# Building an antibody interface around a helical glutamine

Let's begin with a glutamine. It sits in a helix of our target, a mobile element protein from Rhizobiaceae, and loops from both chains of an antibody Fv converge on it.

Here is the target: MEAVTLVLTVCLLSAPERCQEEILRLEDTGSVTQCMFRSVMYIAAWSEQHPALRVKKWHCKLPDIGRTI

And here is our starting Fv: VH: QVQLQESGPGLVKPSETLSLTCTVSGFSVSTSSVHWVRQAPGKGLEWLGVIYKSVIKIYNTPFTSRLTISVDTSKNQFSLKLSSVTAADTAVYYCARTERGVFDHWGQGTLVTVSS VL: EIVLTQSPDFQSVTPKEKVTITCRASQSVFGQLHWYQQKPDQSPKLLIKHASTLVSGIPSRFSGSGSGTDFTLTINSLEAEDAATYYCQQNFSTLFTFGQGTKLEIK

Predicted complex (target, then binder):
Amino acid sequence: MEAVTLVLTVCLLSAPERCQEEILRLEDTGSVTQCMFRSVMYIAAWSEQHPALRVKKWHCKLPDIGRTI
Amino acid sequence: QVQLQESGPGLVKPSETLSLTCTVSGFSVSTSSVHWVRQAPGKGLEWLGVIYKSVIKIYNTPFTSRLTISVDTSKNQFSLKLSSVTAADTAVYYCARTERGVFDHWGQGTLVTVSS
Amino acid sequence: EIVLTQSPDFQSVTPKEKVTITCRASQSVFGQLHWYQQKPDQSPKLLIKHASTLVSGIPSRFSGSGSGTDFTLTINSLEAEDAATYYCQQNFSTLFTFGQGTKLEIK
Repeated sequence: MEAVTLVLTVCLLSAPERCQEEILRLEDTGSVTQCMFRSVMYIAAWSEQHPALRVKKWHCKLPDIGRTI
Repeated sequence: QVQLQESGPGLVKPSETLSLTCTVSGFSVSTSSVHWVRQAPGKGLEWLGVIYKSVIKIYNTPFTSRLTISVDTSKNQFSLKLSSVTAADTAVYYCARTERGVFDHWGQGTLVTVSS
Repeated sequence: EIVLTQSPDFQSVTPKEKVTITCRASQSVFGQLHWYQQKPDQSPKLLIKHASTLVSGIPSRFSGSGSGTDFTLTINSLEAEDAATYYCQQNFSTLFTFGQGTKLEIK
């Protein structure tokens, strides 16, 4: 089973120019296509636990080959 | 009224799988975030991983090959399995809920000893 | 991984004195830093959330400050019941981490 990552660019709500990348490793999500279809749910769950941050953009990729989709 | 309670064997043999259950009440397992944290005797707290909303599992890097966290919504239970244990896995194991990324409720902990 | 380094590891303190514990993050966690108290054979207890917000039911002698990489927990007039180990924790990163702990004892 492929280990898929969801890469988030997150910025401070209080200082929107200050941004950083965060990587979610999705153990039970088996494909990039599945990651893309469910991305809103994953982002909402992550954001709930990180209330000072806003997700500006995101993408799904295969972690071991570095490919962005 | 929020409660979490760890249960499972107190003694596990080396190379076997450590298996624990966290039984919860007072909150919905399908909309919550429950983490596993352990503490080796005399040592600090070590975050193991989390399951968000019964779907999203995130494991701390050293445990990605050995750790499985799961949920059974019909039983209001979270589970932890840690395979191929050694003496280094001897610890008190906690399940804990986060709200907005802050640990607001903890179980009382269960000691698991890895020994022949 | 964001490493949280607490200082000191251990401190023996006289009652009614002011105690300061620091937590330094290896990269900015902004305001996503929380403090917990753990007494022997007990689960951790939340004291301060988001660097400086005192949790309901926690005595006002506890306070927190800081942002970014440098954080401080202060106990303004130490009570005997404050003998415990204190941990900082961050939730800025996807991988949560704890500081190594600071043990306070009463002289």

Numbering runs sequentially along each chain, not by an antibody scheme. Binder residues carry the label VH or VL, and all others, including our glutamine, Gln49, belong to the target. Every structure and binding effect here is a computed estimate that experiments would have to confirm. At each step, we compare a variant with the best design so far, which we call the reference.

## VH Val55Ile/Thr98Ser

In summary, VH Val55Ile/Thr98Ser is a predicted improvement. In CDR-H2, valine only grazes Met41 and Tyr42, whereas the larger isoleucine rests against both. In CDR-H3, serine keeps the hydrogen bond that threonine makes to Gln49. Better hydrophobic packing is a plausible explanation, but the substitutions arrive together, so we cannot credit either alone. Both go into the reference.

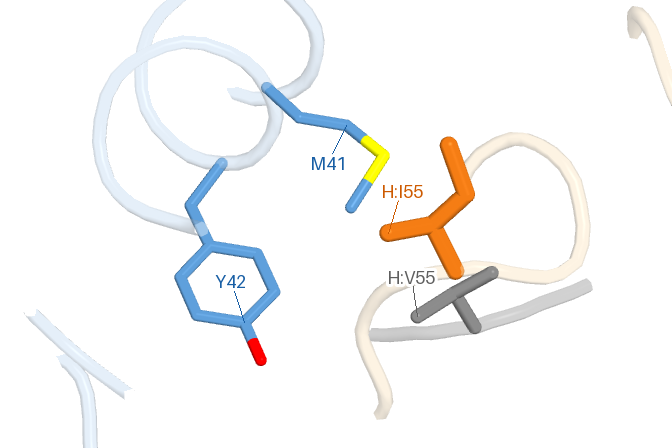
VH Val55Ile beside Met41 and Tyr42, with the old side chain in gray, the new one in orange and target residues in blue. Here and below, any dashes link polar atoms that lie close in one sampled model; the text follows the consensus of the predictions, so the two can differ.

## VL Asn91Arg

With VL Asn91Arg, the Fv is expected to bind less readily. This CDR-L3 asparagine hydrogen-bonds to the backbone of Gln49, while its own backbone bonds to His50. Arginine gives up both and lies against Pro51, probably because it is too long for this close polar fit. We keep asparagine.

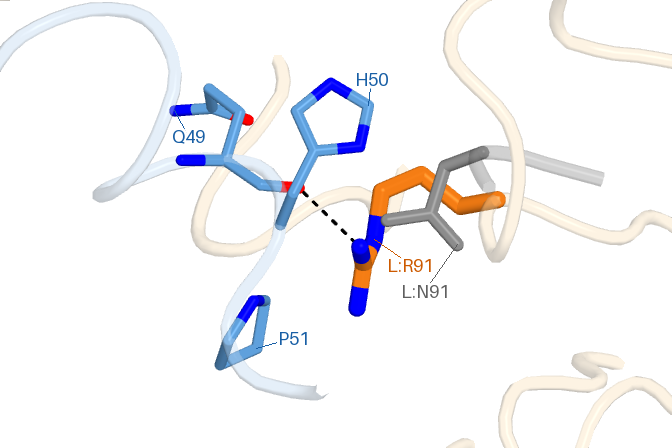
VL Asn91Arg with the target's Gln49, His50 and Pro51.

## VL Phe96Tyr

Once VL Phe96Tyr is made, the modelled interaction is undermined. The CDR-L3 phenylalanine brushes His50, and tyrosine brushes Gln49 instead. Such faint contacts don't explain the loss, though the added hydroxyl finds no hydrogen bond to the target. Phenylalanine stays.

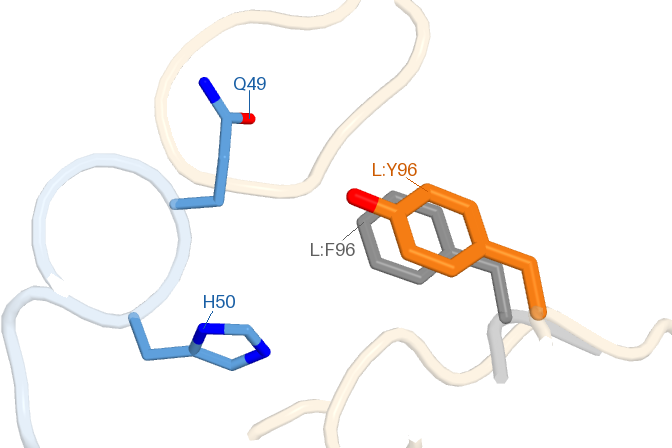
VL Phe96Tyr near the target's Gln49 and His50.

## VH Ile58Val

We next evaluate VH Ile58Val, which hurts predicted binding. Isoleucine in CDR-H2 just reaches Leu24, while valine, a carbon smaller, makes no lasting contact. VH Tyr52 also loses its packing against Ala45, so the isoleucine may help to position the loop. We retain it.

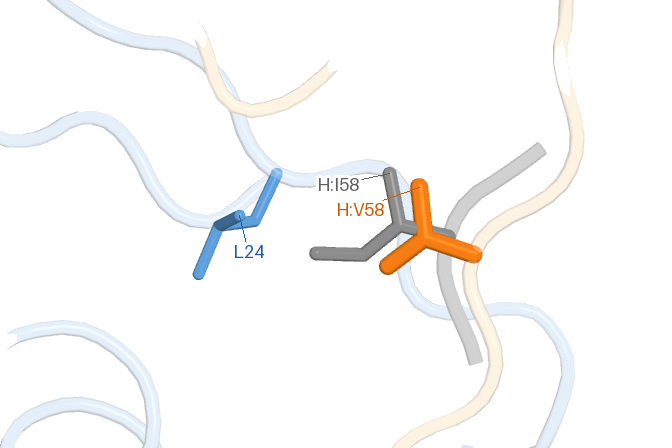
VH Ile58Val and the target's Leu24.

## VH Gly101Ser

Carrying VH Gly101Ser, the modelled complex appears less stable than the reference. Serine keeps this CDR-H3 glycine's backbone hydrogen bond to Gln49 and even adds a bond to that residue's backbone. But look at the neighbours: VH Ser33 and VL Asn91 lose their bonds to Gln49, and VH Tyr52 comes off Ala45. A side chain here seems to crowd the network, so we keep glycine.

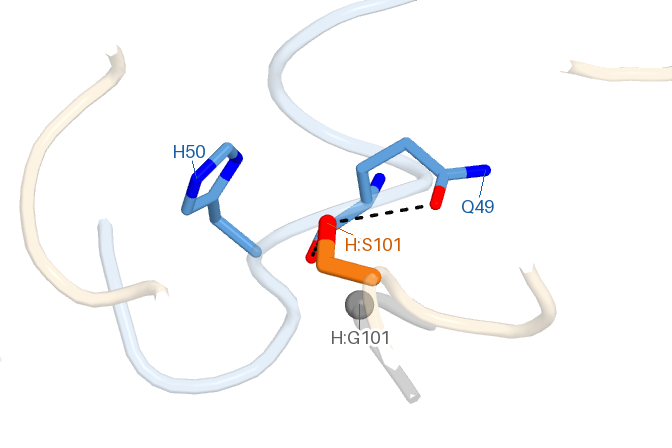
VH Gly101Ser beside the target's Gln49 and His50.

## VL Phe30Tyr

The verdict on VL Phe30Tyr is a large predicted improvement. In CDR-L1, phenylalanine lies against Leu12 and Arg18. Tyrosine keeps the Leu12 contact and hydrogen-bonds to Arg18, a sensible match for a patch that is part greasy and part charged.

The gain may also come from farther away, since VH Ser33 now packs against Gln49, VH Lys57 meets Glu27, and VH Ser98 adds a backbone hydrogen bond to Gln49. This variant becomes the reference.

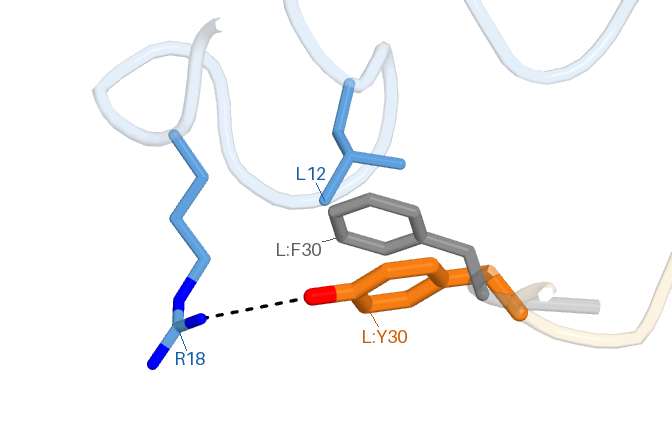
VL Phe30Tyr with the target's Leu12 and Arg18.

## VL Ser93His

With VL Ser93His, the Fv is predicted to bind about as before. This CDR-L3 position bonds to His50 through its backbone, which histidine can do just as serine does. Elsewhere, VL Phe92 slips off Ala52, VL Phe96 slips off His50, and VH Glu99 approaches the like-charged Glu48, all without a clear net cost. The reference keeps serine.

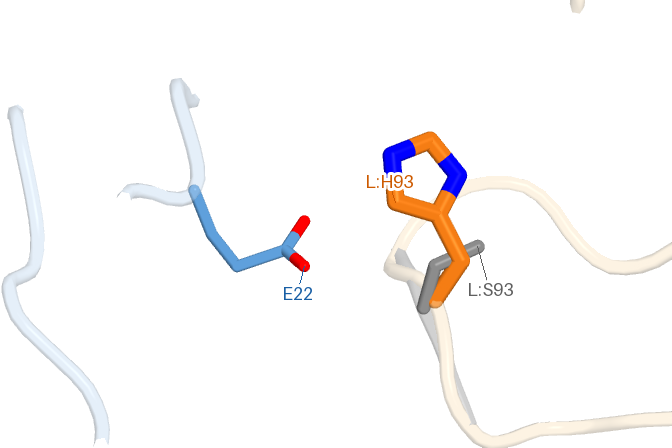
VL Ser93His near the target's Glu22.

## VL Phe92Ser

Once we make VL Phe92Ser, the computed interaction weakens. The CDR-L3 phenylalanine spreads across Leu12, Gln20, Ala52 and Leu53, while serine scarcely reaches Leu53. The hydrogen bonds from VH Tyr59 to Glu27 and from the VH Ser98 backbone to Gln49 also disappear. A small polar side chain presumably leaves this largely hydrophobic patch uncovered, and we stay with phenylalanine.

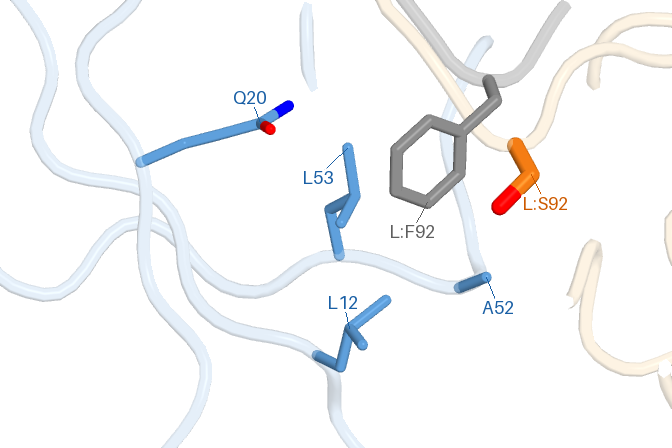
VL Phe92Ser with the target's Leu12, Gln20, Ala52 and Leu53.

## VH Ile58Glu/Arg100Asn

When we evaluate VH Ile58Glu/Arg100Asn, predicted binding suffers badly. Locally, the glutamate looks attractive: where isoleucine only skims Leu24, it packs there, forms a salt bridge with Arg25 and bonds to that residue's backbone. In CDR-H3, however, arginine's packing against Pro51 gives way to asparagine's glancing contacts with Glu48, Gln49 and Pro51. VH Tyr59 also loses its bond to Glu27.

We cannot divide the blame, but notice that a new salt bridge doesn't guarantee a better design. Neither substitution is kept.

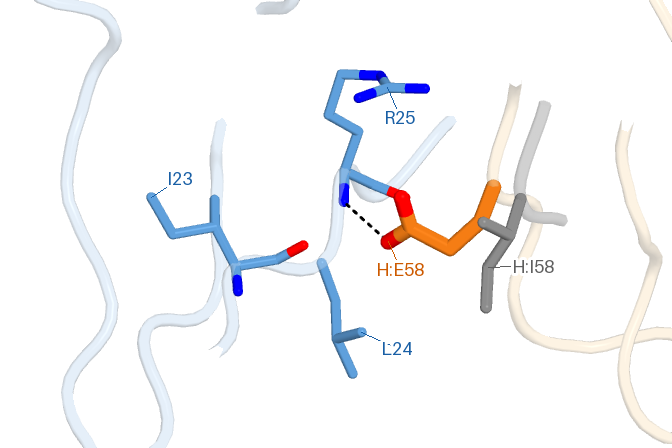
VH Ile58Glu beside the target's Ile23, Leu24 and Arg25.

## VH Ile56Ala

With VH Ile56Ala, the computed complex looks less stable than the reference. Alanine still touches Tyr42, as isoleucine does, but VH Lys57 loses its packing against Glu27, and VL Phe92 leaves Ala52. Bulk at this CDR-H2 position may help to seat the wider interface. We set alanine aside.

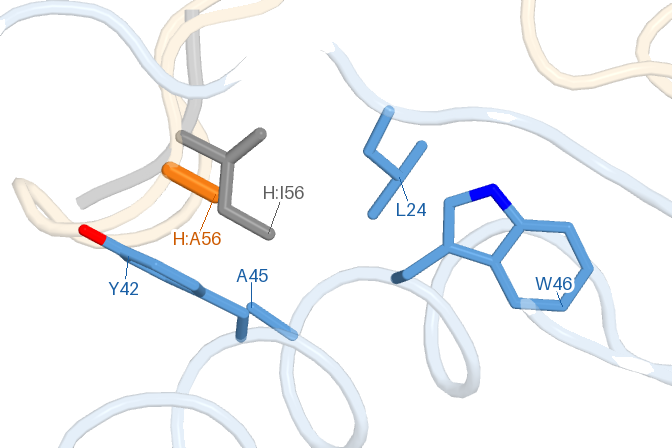
VH Ile56Ala among the target's Leu24, Tyr42, Ala45 and Trp46.

## VH Ser98Leu

In short, VH Ser98Leu is a large predicted setback. Serine holds Gln49 through both its side chain and its backbone. With leucine, the complex cannot be modelled reliably, so we have no new contacts to inspect. Leucine lacks the hydroxyl that serine and threonine share, and it may also be too bulky here. Serine remains.

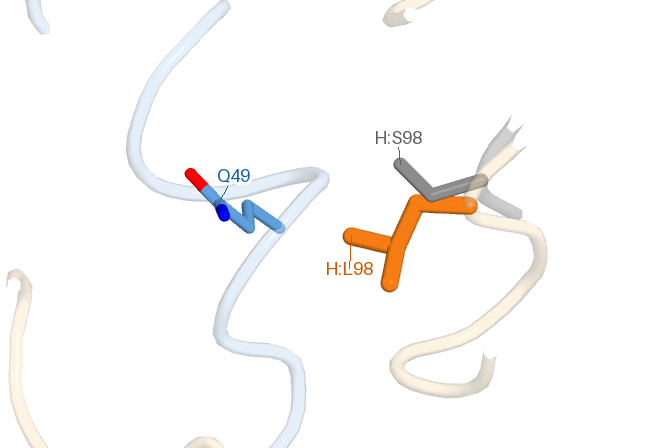
VH Ser98Leu and the target's Gln49.

## VH Glu99Leu

Given VH Glu99Leu, the Fv is expected to bind much as it did. Either side chain makes only passing contact with Gln49, so this CDR-H3 position seems to contribute little directly. The bond from VL Tyr30 to Arg18 drops out too, which cautions us against attributing that tyrosine's whole benefit to it. The reference is unchanged.

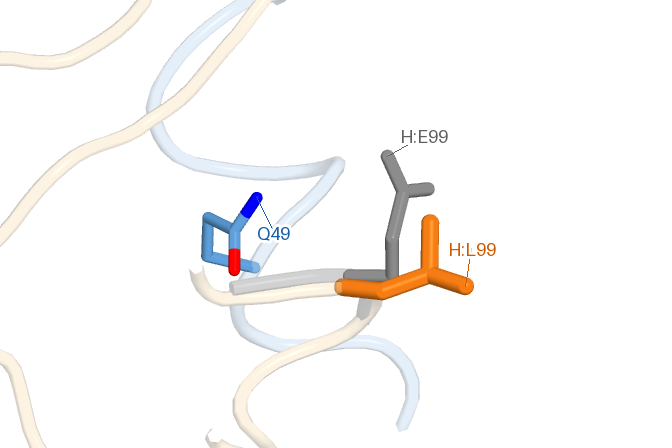
VH Glu99Leu near the target's Gln49.

## VL Phe92Tyr

Once VL Phe92Tyr is in place, the predicted interaction is preserved. The ring still covers Leu12, Gln20 and Leu53, gaining a hydrogen bond to Gln20 while losing contact with Ala52. That looks like an even trade, and we keep phenylalanine.

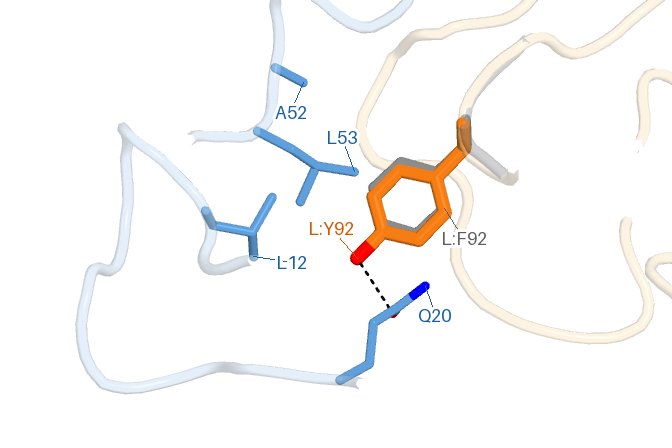
VL Phe92Tyr with the target's Leu12, Gln20, Ala52 and Leu53.

## VH Ile56Leu

Now we evaluate VH Ile56Leu, which helps predicted binding. Isoleucine rests on Tyr42, whereas leucine reaches Leu24 and Trp46 as well. The two are the same size, but leucine branches farther from the backbone, which apparently suits this hydrophobic surface between strand and helix. Meanwhile, VH Lys53 gains packing against Glu48, and VH Ser98 loses its backbone bond to Gln49. Leucine joins the reference.

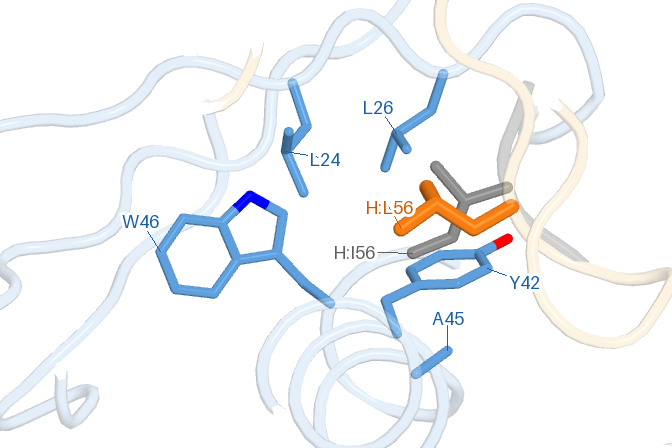
VH Ile56Leu among the target's Leu24, Leu26, Tyr42, Ala45 and Trp46.

## VL Ser93Tyr

Carrying VL Ser93Tyr, the modelled complex appears about as stable as our updated reference. Tyrosine is much larger than serine, yet it makes the same backbone bond to His50, which may be why it is tolerated. VH Tyr52 and VL Asn91 lose their own bonds to His50 without an evident penalty. Serine stays.

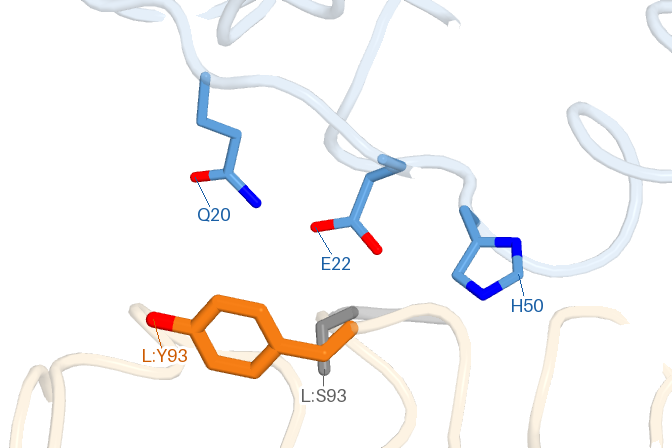
VL Ser93Tyr with the target's Gln20, Glu22 and His50.

## VL Ser93His, alongside VH Leu56

In this new setting, VL Ser93His amounts to a predicted neutral change. Again, this position's backbone bond to His50 survives. VH Tyr52 and VL Asn91 lose their bonds to His50, and VL Phe92 exchanges Ala52 for Gln20, with little overall effect. We leave serine in place.

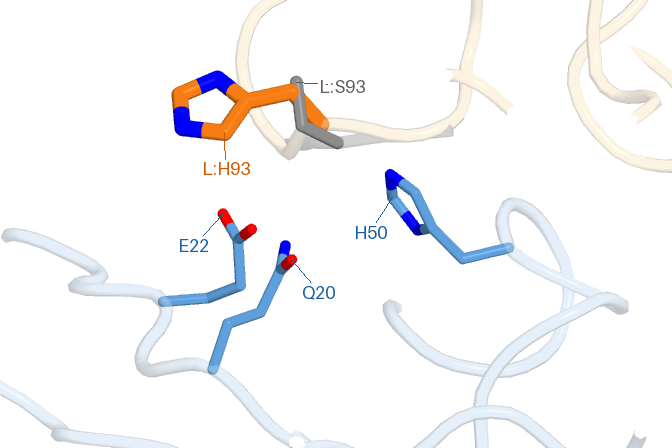
VL Ser93His with the target's Gln20, Glu22 and His50.

## VL Phe92Leu/Ser93Lys

With VL Phe92Leu/Ser93Lys, the Fv is expected to bind about as readily as before. Of phenylalanine's contacts with Leu12, Ala52 and Leu53, leucine retains only the last. Lysine keeps serine's backbone bond to His50 and also lies against Glu22, forming a salt bridge.

Nearby, VL Thr94 gains packing against Leu24, while His50 loses its bonds to VH Tyr52 and VL Asn91 and its packing with VL Phe96. The gains may offset the losses, though we see neither substitution alone. We adopt neither.

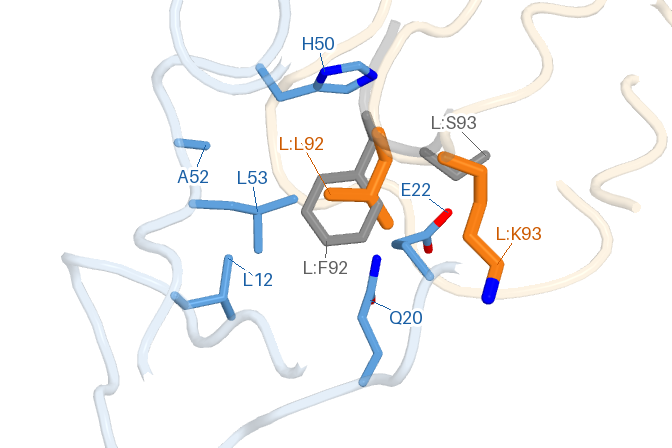
VL Phe92Leu/Ser93Lys among the target's Leu12, Gln20, Glu22, His50, Ala52 and Leu53.

## VH Glu99Asp/VL Phe96Gly

Once VH Glu99Asp/VL Phe96Gly is made, the predicted interaction is undermined. Aspartate, like glutamate, only grazes Gln49. Glycine, however, removes the ring that rests against His50 and makes no lasting contact of its own. VH Tyr52 and VL Asn91 lose their bonds to His50, VL Phe92 trades Ala52 for Gln20, and VL Thr94 picks up Leu24.

Since VH position 99 tolerates leucine, the missing ring is the likelier cause, but this pair cannot establish that. The reference stands.

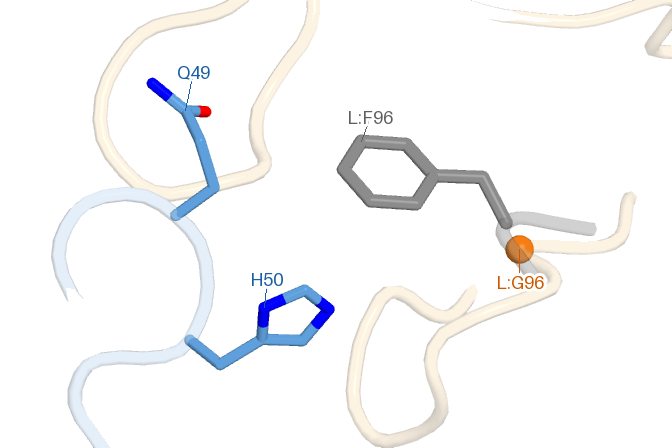
VL Phe96Gly near the target's Gln49 and His50.

## The final design and what this target wants

Our best design combines VH Val55Ile/Ile56Leu/Thr98Ser with VL Phe30Tyr. It ranks far above the start in predicted binding, and its interface is modelled with confidence.

Here is its sequence: VH: QVQLQESGPGLVKPSETLSLTCTVSGFSVSTSSVHWVRQAPGKGLEWLGVIYKSILKIYNTPFTSRLTISVDTSKNQFSLKLSSVTAADTAVYYCARSERGVFDHWGQGTLVTVSS VL: EIVLTQSPDFQSVTPKEKVTITCRASQSVYGQLHWYQQKPDQSPKLLIKHASTLVSGIPSRFSGSGSGTDFTLTINSLEAEDAATYYCQQNFSTLFTFGQGTKLEIK

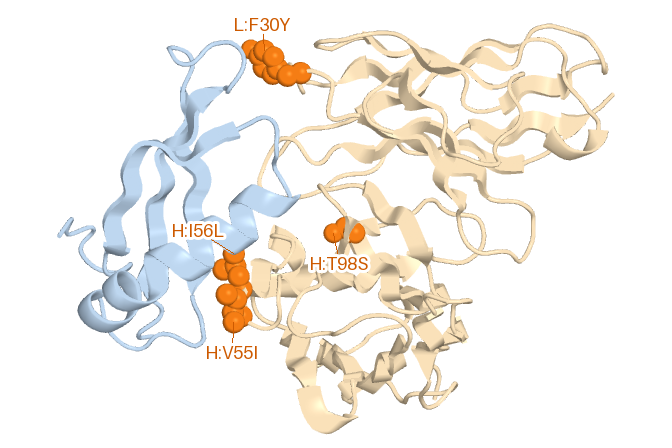
The whole final complex, with the target in pale blue, the binder in pale orange and the side chains that differ from the start as orange spheres.

So let's return to our glutamine. Around Gln49, the predictions favor compact hydrogen-bonding partners: VH Ser33, VH Ser98, the backbone of VH Gly101, and VL Asn91. Leucine at VH 98, serine at VH 101 and arginine at VL 91 all fare worse, so added bulk here looks risky.

Around that polar centre, they favor well-fitted hydrophobic and aromatic side chains. VH Tyr52 and VH Ile55 lie along the helix, VH Leu56 spans Leu24, Tyr42 and Trp46, and VL Phe96 meets His50. Tyrosine is preferred at VL 30, beside Leu12 and Arg18, while either phenylalanine or tyrosine serves at VL 92. The target's acidic residues find partners too: VH Lys53 for Glu48, VH Lys57 for Glu27 and Asp28, VH Tyr59 for Glu27, and VL Thr94 for Glu22.

VL 93 and VH 99 appear to leave some room for variation. Elsewhere, the predictions argue against shrinking VH 56, VH 58 or VL 92 to alanine, valine or serine respectively, against replacing VL Phe96, and against giving up VH Ile58 and VH Arg100 together, even for a new salt bridge.